# Substitutions in a helical minibinder against a DUF1877 family protein

The binder covers a largely acidic surface of its target, a DUF1877 family protein. Glutamates and aspartates surround a small hydrophobic patch of phenylalanine and methionine. From there the site runs across a histidine-bearing loop and the N-terminal strand to a helix from much later in the chain.

Target sequence: MGASGWDYVTEYEGSVEASLSALQERVFAEEFGEMDDYPDLAALWADHEFMGTQGTHTILDVVRVAPGPEEEEEDGAVRPLAADRLLHHFGTDRPTVAQYEGALARAERAMSHEEYTESLLGEADLRWSGLYVLLYTDGQPTHIGFHGSSGD

The binder is a helical miniprotein of 94 residues. Its second helix lies along the site and makes most of the contacts, while its first helix covers one acidic edge.

Starting binder sequence: SYEQVKELRKLYKKMKEAGMKNKSIIFKLIDLIQEFKNFLKRLERRGGSLYHANKIYEKAKDIIREAIKAETEEDKKKIDEKLDVLLEYIARVQ

All structures and effects here come from a model's assessment of the predicted interface, and none has been confirmed by experiment. Substitutions are always in the binder, and each variant is compared with the baseline, the best design up to that point.

## The hydrophobic patch and its rim

F27->K is predicted to be neutral, and the baseline stays as it is. Binder F27, early in helix 2, rests against target E49 and F50. The lysine still reaches F50 and forms salt bridges with target D47 and E49. Elsewhere, binder K23 loses its own bridge to E49, and binder D31 gains a hydrogen bond to target H57. The new charge pairs may simply offset the loss of the ring and of the older bridge.

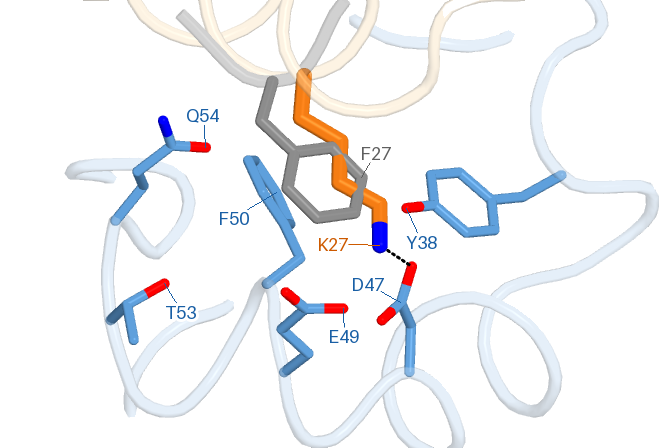
F27->K beside target D47, E49 and F50, with the old side chain in gray, the new one in orange and target residues in blue. Here and below, any dashes link polar atoms that lie close in one sampled model; the text follows the consensus of the predictions, so the two can differ.

With I30->V, predicted affinity is lower, so isoleucine is retained. Binder I30 sits against the hydrophobic patch formed by target F32, M35 and F50. Valine keeps the branched shape but is one carbon smaller, and it may fill this space less well. The model cannot place this variant on the target reliably, so its contacts are unknown and the explanation is tentative.

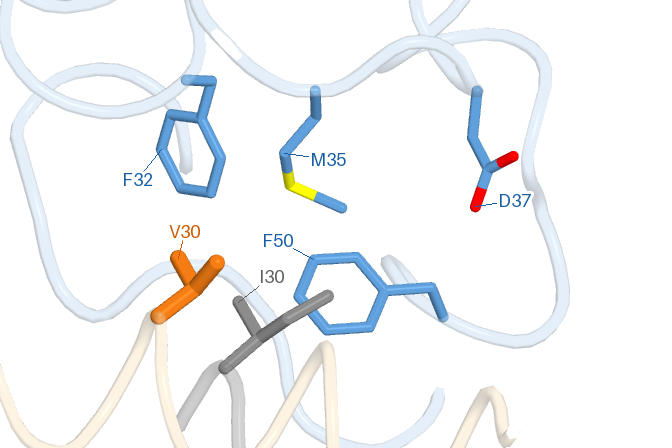
I30->V with target F32, M35, D37 and F50.

## The histidine loop and the N-terminal strand

The D31->S variant is expected to be a much stronger binder, and it becomes the baseline. The aspartate, in helix 2, only grazes target Q54 and H57, whereas the serine forms a hydrogen bond to the backbone of target G55. A likely reading is that a carboxylate with no good partner is costly to bring against an acidic target, while a small neutral hydroxyl fits close to the loop. Other contacts shift too. Binder K13 trades its salt bridge with target D36 for a hydrogen bond to the backbone of target E34, and binder E35 loses its hydrogen bond to target H57.

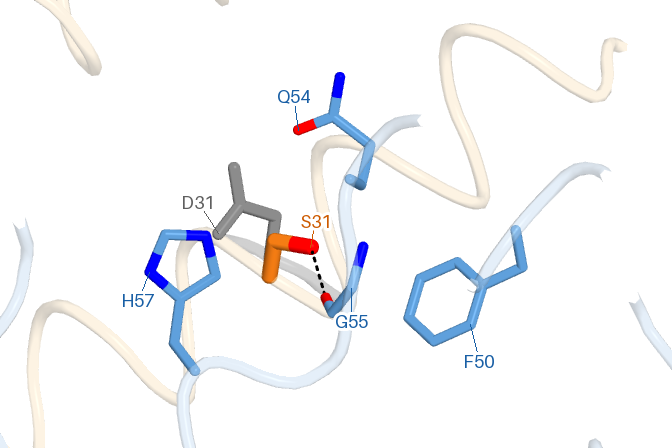
D31->S with target F50, Q54, G55 and H57.

R42->K leaves predicted affinity about the same, and the baseline keeps its arginine. Binder R42, toward the far end of helix 2, lies against target E108 and forms a salt bridge with it. The lysine touches target G5 and E108 without that bridge, and binder R45 and R46 also lose their bridges to E108. Charge pairing with this glutamate appears to add little, perhaps because water competes well for it.

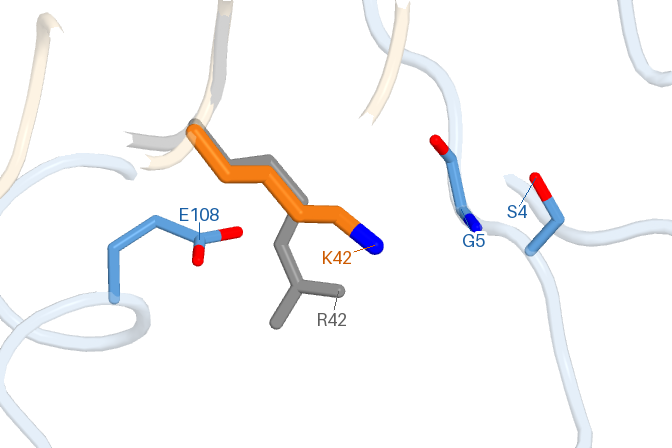
R42->K near target S4, G5 and E108.

E35->R is predicted to be beneficial and joins S31 in the baseline. The glutamate, midway along helix 2, contacts target S4 and H57, and the arginine keeps only the H57 contact. Binder S31 now leans on target Q54 in place of its bond to G55, and binder R46 loses its salt bridge with target E108. These contacts do not explain the gain. One plausible cause is broader electrostatics, since a positive side chain replaces a negative one facing an acidic protein.

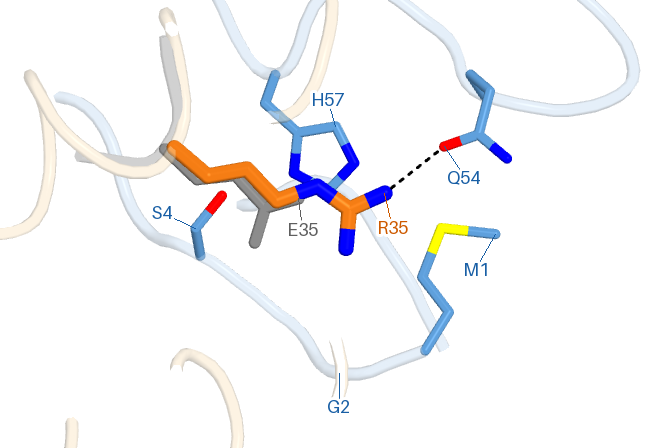
E35->R with target M1, G2, S4 and H57.

For Q34->I/R42->K, predicted affinity is higher, and both substitutions are carried forward. Binder Q34 contacts target E31, H57 and T58. The isoleucine keeps E31 and reaches target F32 and T56, placing a nonpolar side chain at the hydrophobic patch one helical turn from binder I30. At binder position 42, lysine gives up the salt bridge with target E108 but stays against that residue and hydrogen bonds to the backbone of target G5.

Around them, binder N38 moves its hydrogen bond from the backbone of target H57 to that of G5, binder R9 gains one to the backbone of target E30, and binder I30 loses touch with target M35. Because R42->K alone is predicted to be neutral on the earlier baseline, the isoleucine is the likelier source of the gain.

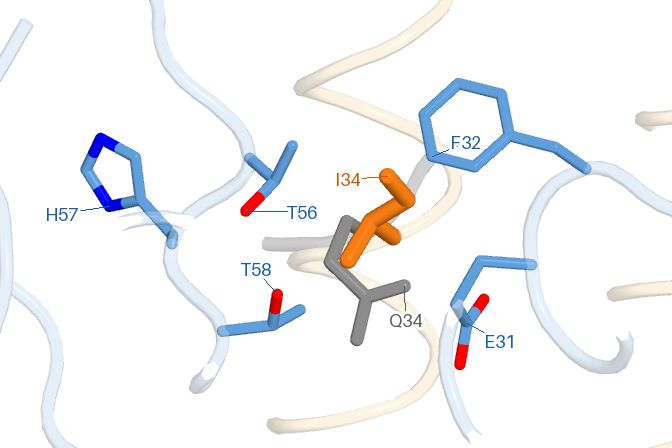
Q34->I with target E31, F32, T56, H57 and T58.

The reversal K42->R is predicted to be neutral, so lysine stays. Arginine keeps the hydrogen bond to the backbone of target G5 and restores the salt bridge with target E108, while binder R45 slips away from target A105. This variant amounts to Q34->I without its partner, which supports crediting the preceding gain to the isoleucine. Either basic residue serves at binder position 42.

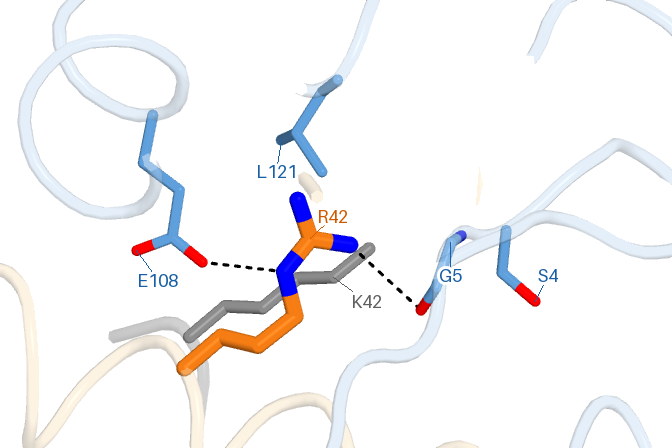
K42->R near target S4, G5, E108 and L121.

## The central contacts and their acidic border

K28->H/I30->D is predicted to be strongly deleterious, and neither substitution is kept. Binder K28 lies against target Q54, and the histidine forms a hydrogen bond with the same residue. Binder I30 contacts target F32, D37 and F50 in this baseline. The aspartate holds on to F50 but loses F32 and puts its negative charge close to that of D37. Lost hydrophobic contact and charge repulsion at position 30 are the probable causes, in line with the sensitivity seen for valine, although the histidine's share cannot be separated out.

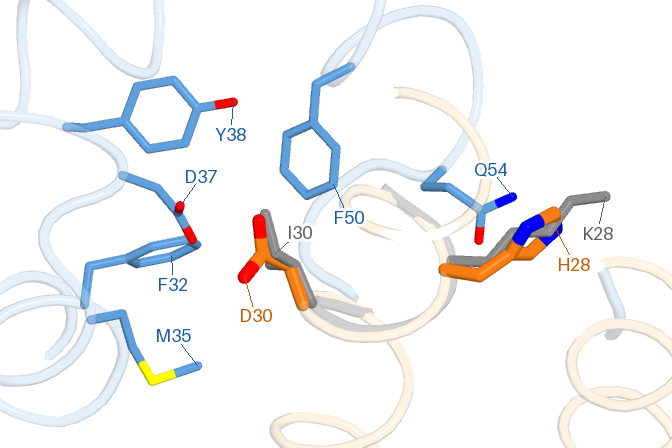
K28->H/I30->D with target F32, M35, D37, F50 and Q54.

With K13->H, in helix 1, predicted affinity is essentially unchanged and the baseline stands. Both side chains hydrogen bond to the backbone of target E34. Histidine adds contact with target M35, while at the other end of the interface binder R45 and R46 lose their contacts with target A105 and E108, respectively. A backbone partner needs no full positive charge, which may be why histidine can stand in.

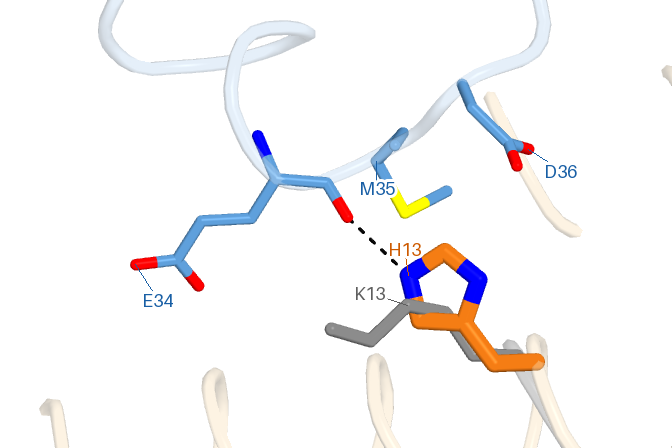
K13->H beside target E34, M35 and D36.

The R35->E/K69->D variant is expected to be a weaker binder and is set aside. In the baseline, binder R35 lies against target H57 and hydrogen bonds to the backbone of target M1. Glutamate stays against H57 and forms hydrogen bonds with it and with target S4, while binder I34 loses contact with target T56. Binder position 69, in helix 3, has no consistent contact with the target as either residue.

Both substitutions make the binder more negative, and the new hydrogen bonds apparently do not compensate. The result agrees with the earlier preference for arginine at position 35, but K69->D may contribute as well.

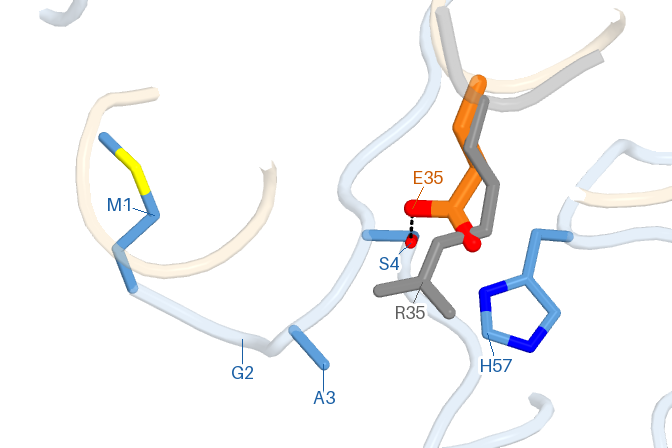
R35->E with target M1, G2, A3, S4 and H57.

Predicted affinity is lower for F27->R, and phenylalanine remains. Arginine lies against target E49 and F50 just as the ring does, but it forms none of the salt bridges seen with lysine on the starting design. Taken together, the two variants suggest that losing the aromatic ring has a cost, which a basic residue recovers only if it pairs with the nearby carboxylates. Added positive charge is therefore not enough in itself.

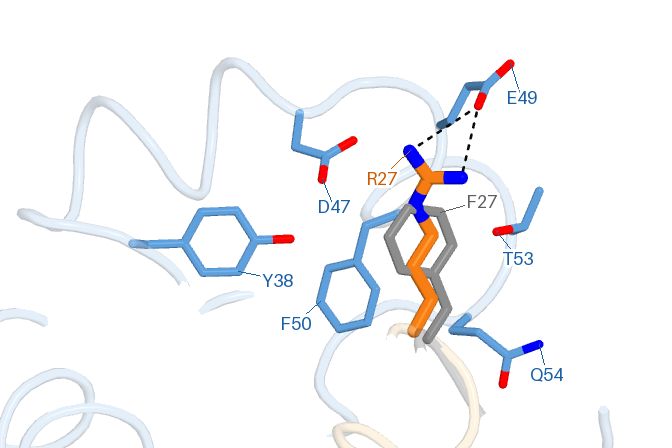
F27->R near target Y38, D47, E49 and F50.

## Peripheral positions

K28->R is predicted to be neutral and is not adopted. The lysine rests on target Q54, whereas the arginine hardly reaches it, and binder K13 picks up contact with target M35. The contact between position 28 and Q54 seems to matter little.

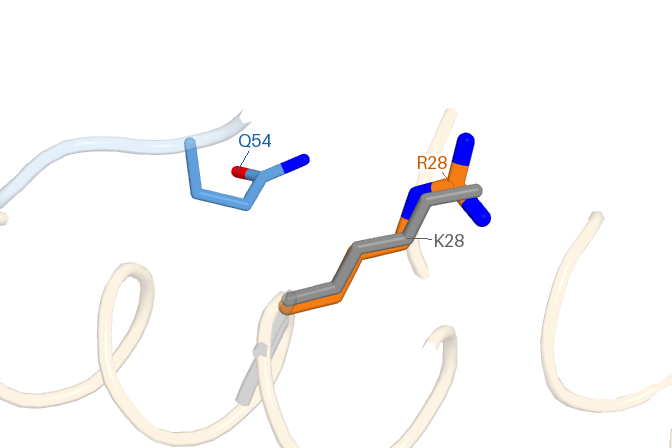
K28->R beside target Q54.

Y51->F makes no appreciable difference to predicted affinity, and tyrosine stays. This position in helix 3 makes no lasting contact with the target before or after the substitution, so removing the hydroxyl presumably takes nothing from the interface.

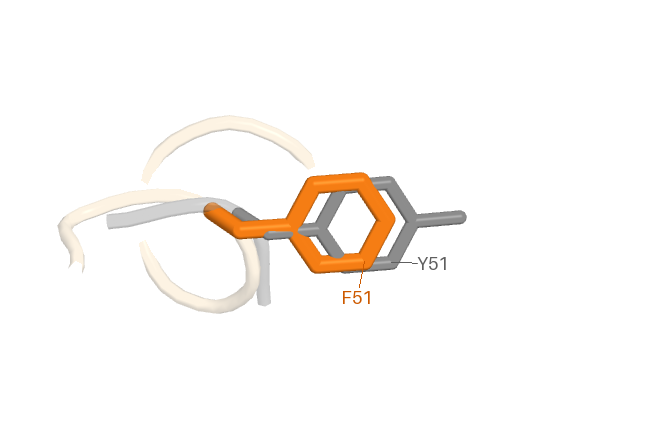
Y51->F, with no target residue near enough to be drawn.

## The contact faces of helices 2 and 1

The K37->Y variant is expected to bind about as well as the baseline, which is unchanged. Binder K37 forms a salt bridge with target E31. Tyrosine lies against that glutamate and hydrogen bonds to target E30. The neighbors rearrange: binder N38 gains a hydrogen bond to E31 and binder I33 reaches target M35, but binder R9 loses its bridge to E31, binder I34 loses contact with E31, and binder K28 leaves target Q54. The gains and losses appear to cancel.

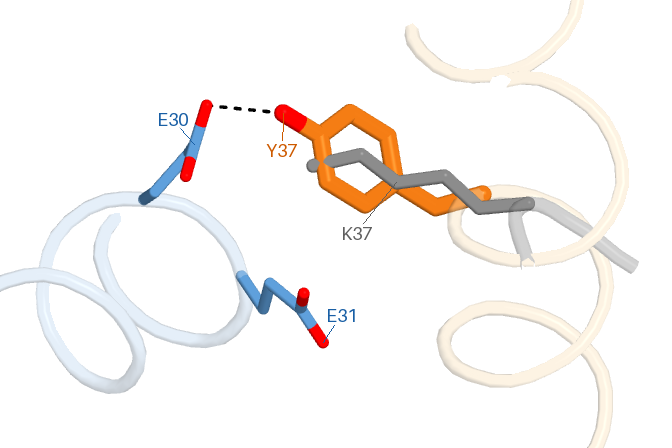
K37->Y with target E30 and E31.

R45->L is predicted to be neutral, and arginine is retained. Binder R45, near the end of helix 2, forms a salt bridge with target D7 and lies across target L104 and A105. Leucine replaces these with a contact to target E108, and binder K42 gains a salt bridge with that glutamate. As at position 42, this end of the interface seems able to exchange contacts at little cost.

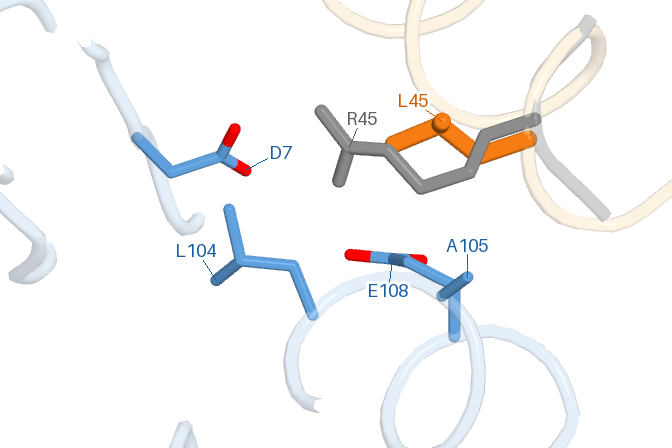
R45->L with target D7, L104, A105 and E108.

With S31->T, predicted affinity holds level, so serine stays. The serine touches target Q54 in this baseline, while threonine hydrogen bonds to the backbone of target G55 and rests against target H57. Binder N38 shifts its hydrogen bond from the backbone of target G5 to that of H57, and binder K42 no longer lies against G5. Binder R35 gains a bond to the backbone of target A3, and binder K13 reaches target M35.

Both small hydroxyl residues suit position 31. Since the baseline does as well without the G55 bond, the large gain from D31->S may owe more to removing the carboxylate than to that particular bond.

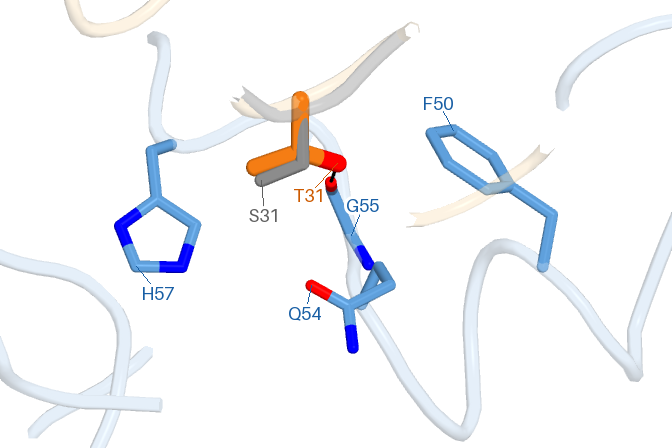
S31->T with target F50, Q54, G55 and H57.

N38->S has a neutral predicted effect and is not carried forward. Binder N38 hydrogen bonds to the backbone of target G5, which the shorter serine scarcely reaches. That bond seems to bring little net benefit, possibly because both partners can bond to water instead.

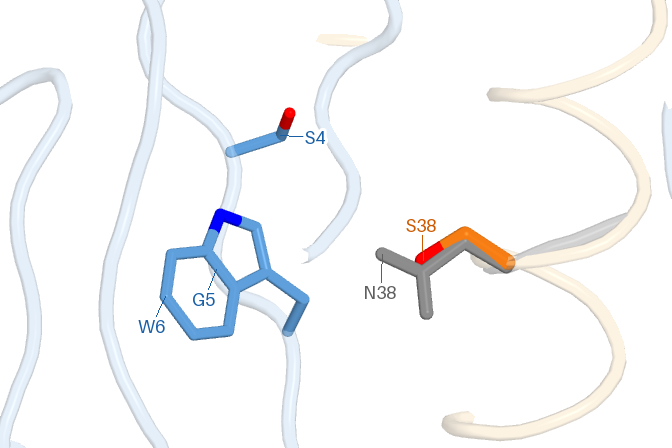
N38->S near target S4, G5 and W6.

K13->R gives a predicted affinity similar to that of the baseline, and lysine remains. Arginine makes the same hydrogen bond to the backbone of target E34. Binder R9 gains contact with E34 and binder I30 with target M35, to no evident advantage. Lysine, histidine and arginine all maintain the backbone bond and fare alike.

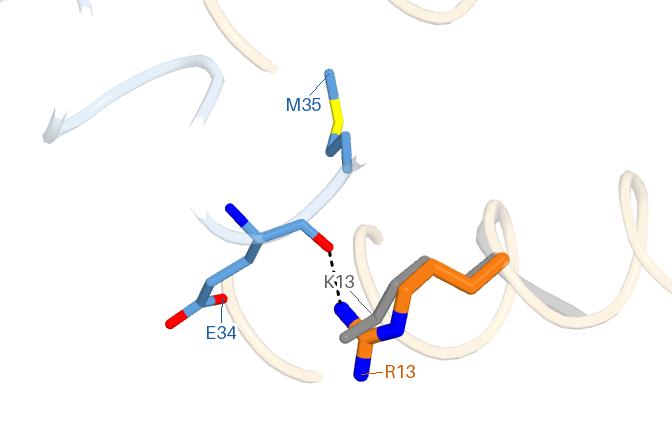
K13->R beside target E34 and M35.

## The whole interface

The best design carries D31->S/Q34->I/E35->R/R42->K, all in helix 2. Its predicted affinity is much higher than that of the starting design, and its interface is modelled with confidence.

Final binder sequence: SYEQVKELRKLYKKMKEAGMKNKSIIFKLISLIIRFKNFLKKLERRGGSLYHANKIYEKAKDIIREAIKAETEEDKKKIDEKLDVLLEYIARVQ

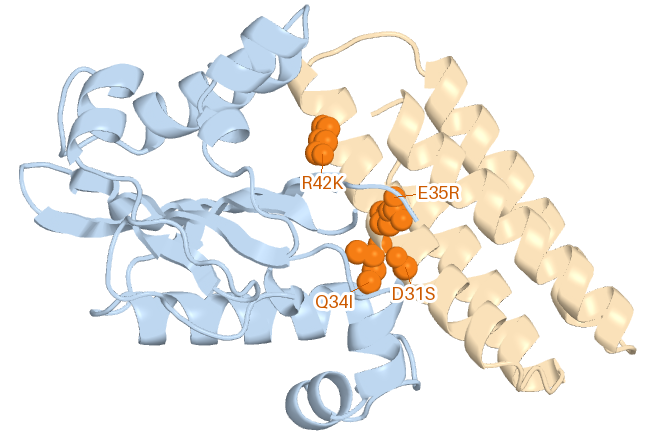
The final complex, with the target in pale blue, the binder in pale orange and the side chains that differ from the start as orange spheres.

The predictions favor a nonpolar stripe along binder helix 2, made of F27, I30 and I34, over the patch around target F32 and F50. Isoleucine does best among the residues tried at position 30 and outperforms glutamine at 34. At position 27, lysine can match phenylalanine where it pairs with target D47 and E49. Beside this stripe, the predictions favor a small neutral serine or threonine at position 31, against target Q54 to H57, and arginine over glutamate at position 35, next to target H57.

Around that center, basic binder residues meet the target's acidic border: R9 and K37 pair with target E31, K16 with target D37, K23 with target E49, and K41 and R45 with target D7. Binder Y12 also contacts target M35 and D37. Several of these positions are never varied, so their importance is unknown, while binder positions 13, 28, 37, 38, 42 and 45 accept the single substitutions tried with little predicted effect.

The predictions argue against a smaller side chain at position 30, arginine at 27, and acidic residues at 31, 35 and probably 30. Overall, they favor covering the hydrophobic patch and keeping negative charge off the middle of the binding helix more than adding hydrogen bonds or salt bridges at the edges.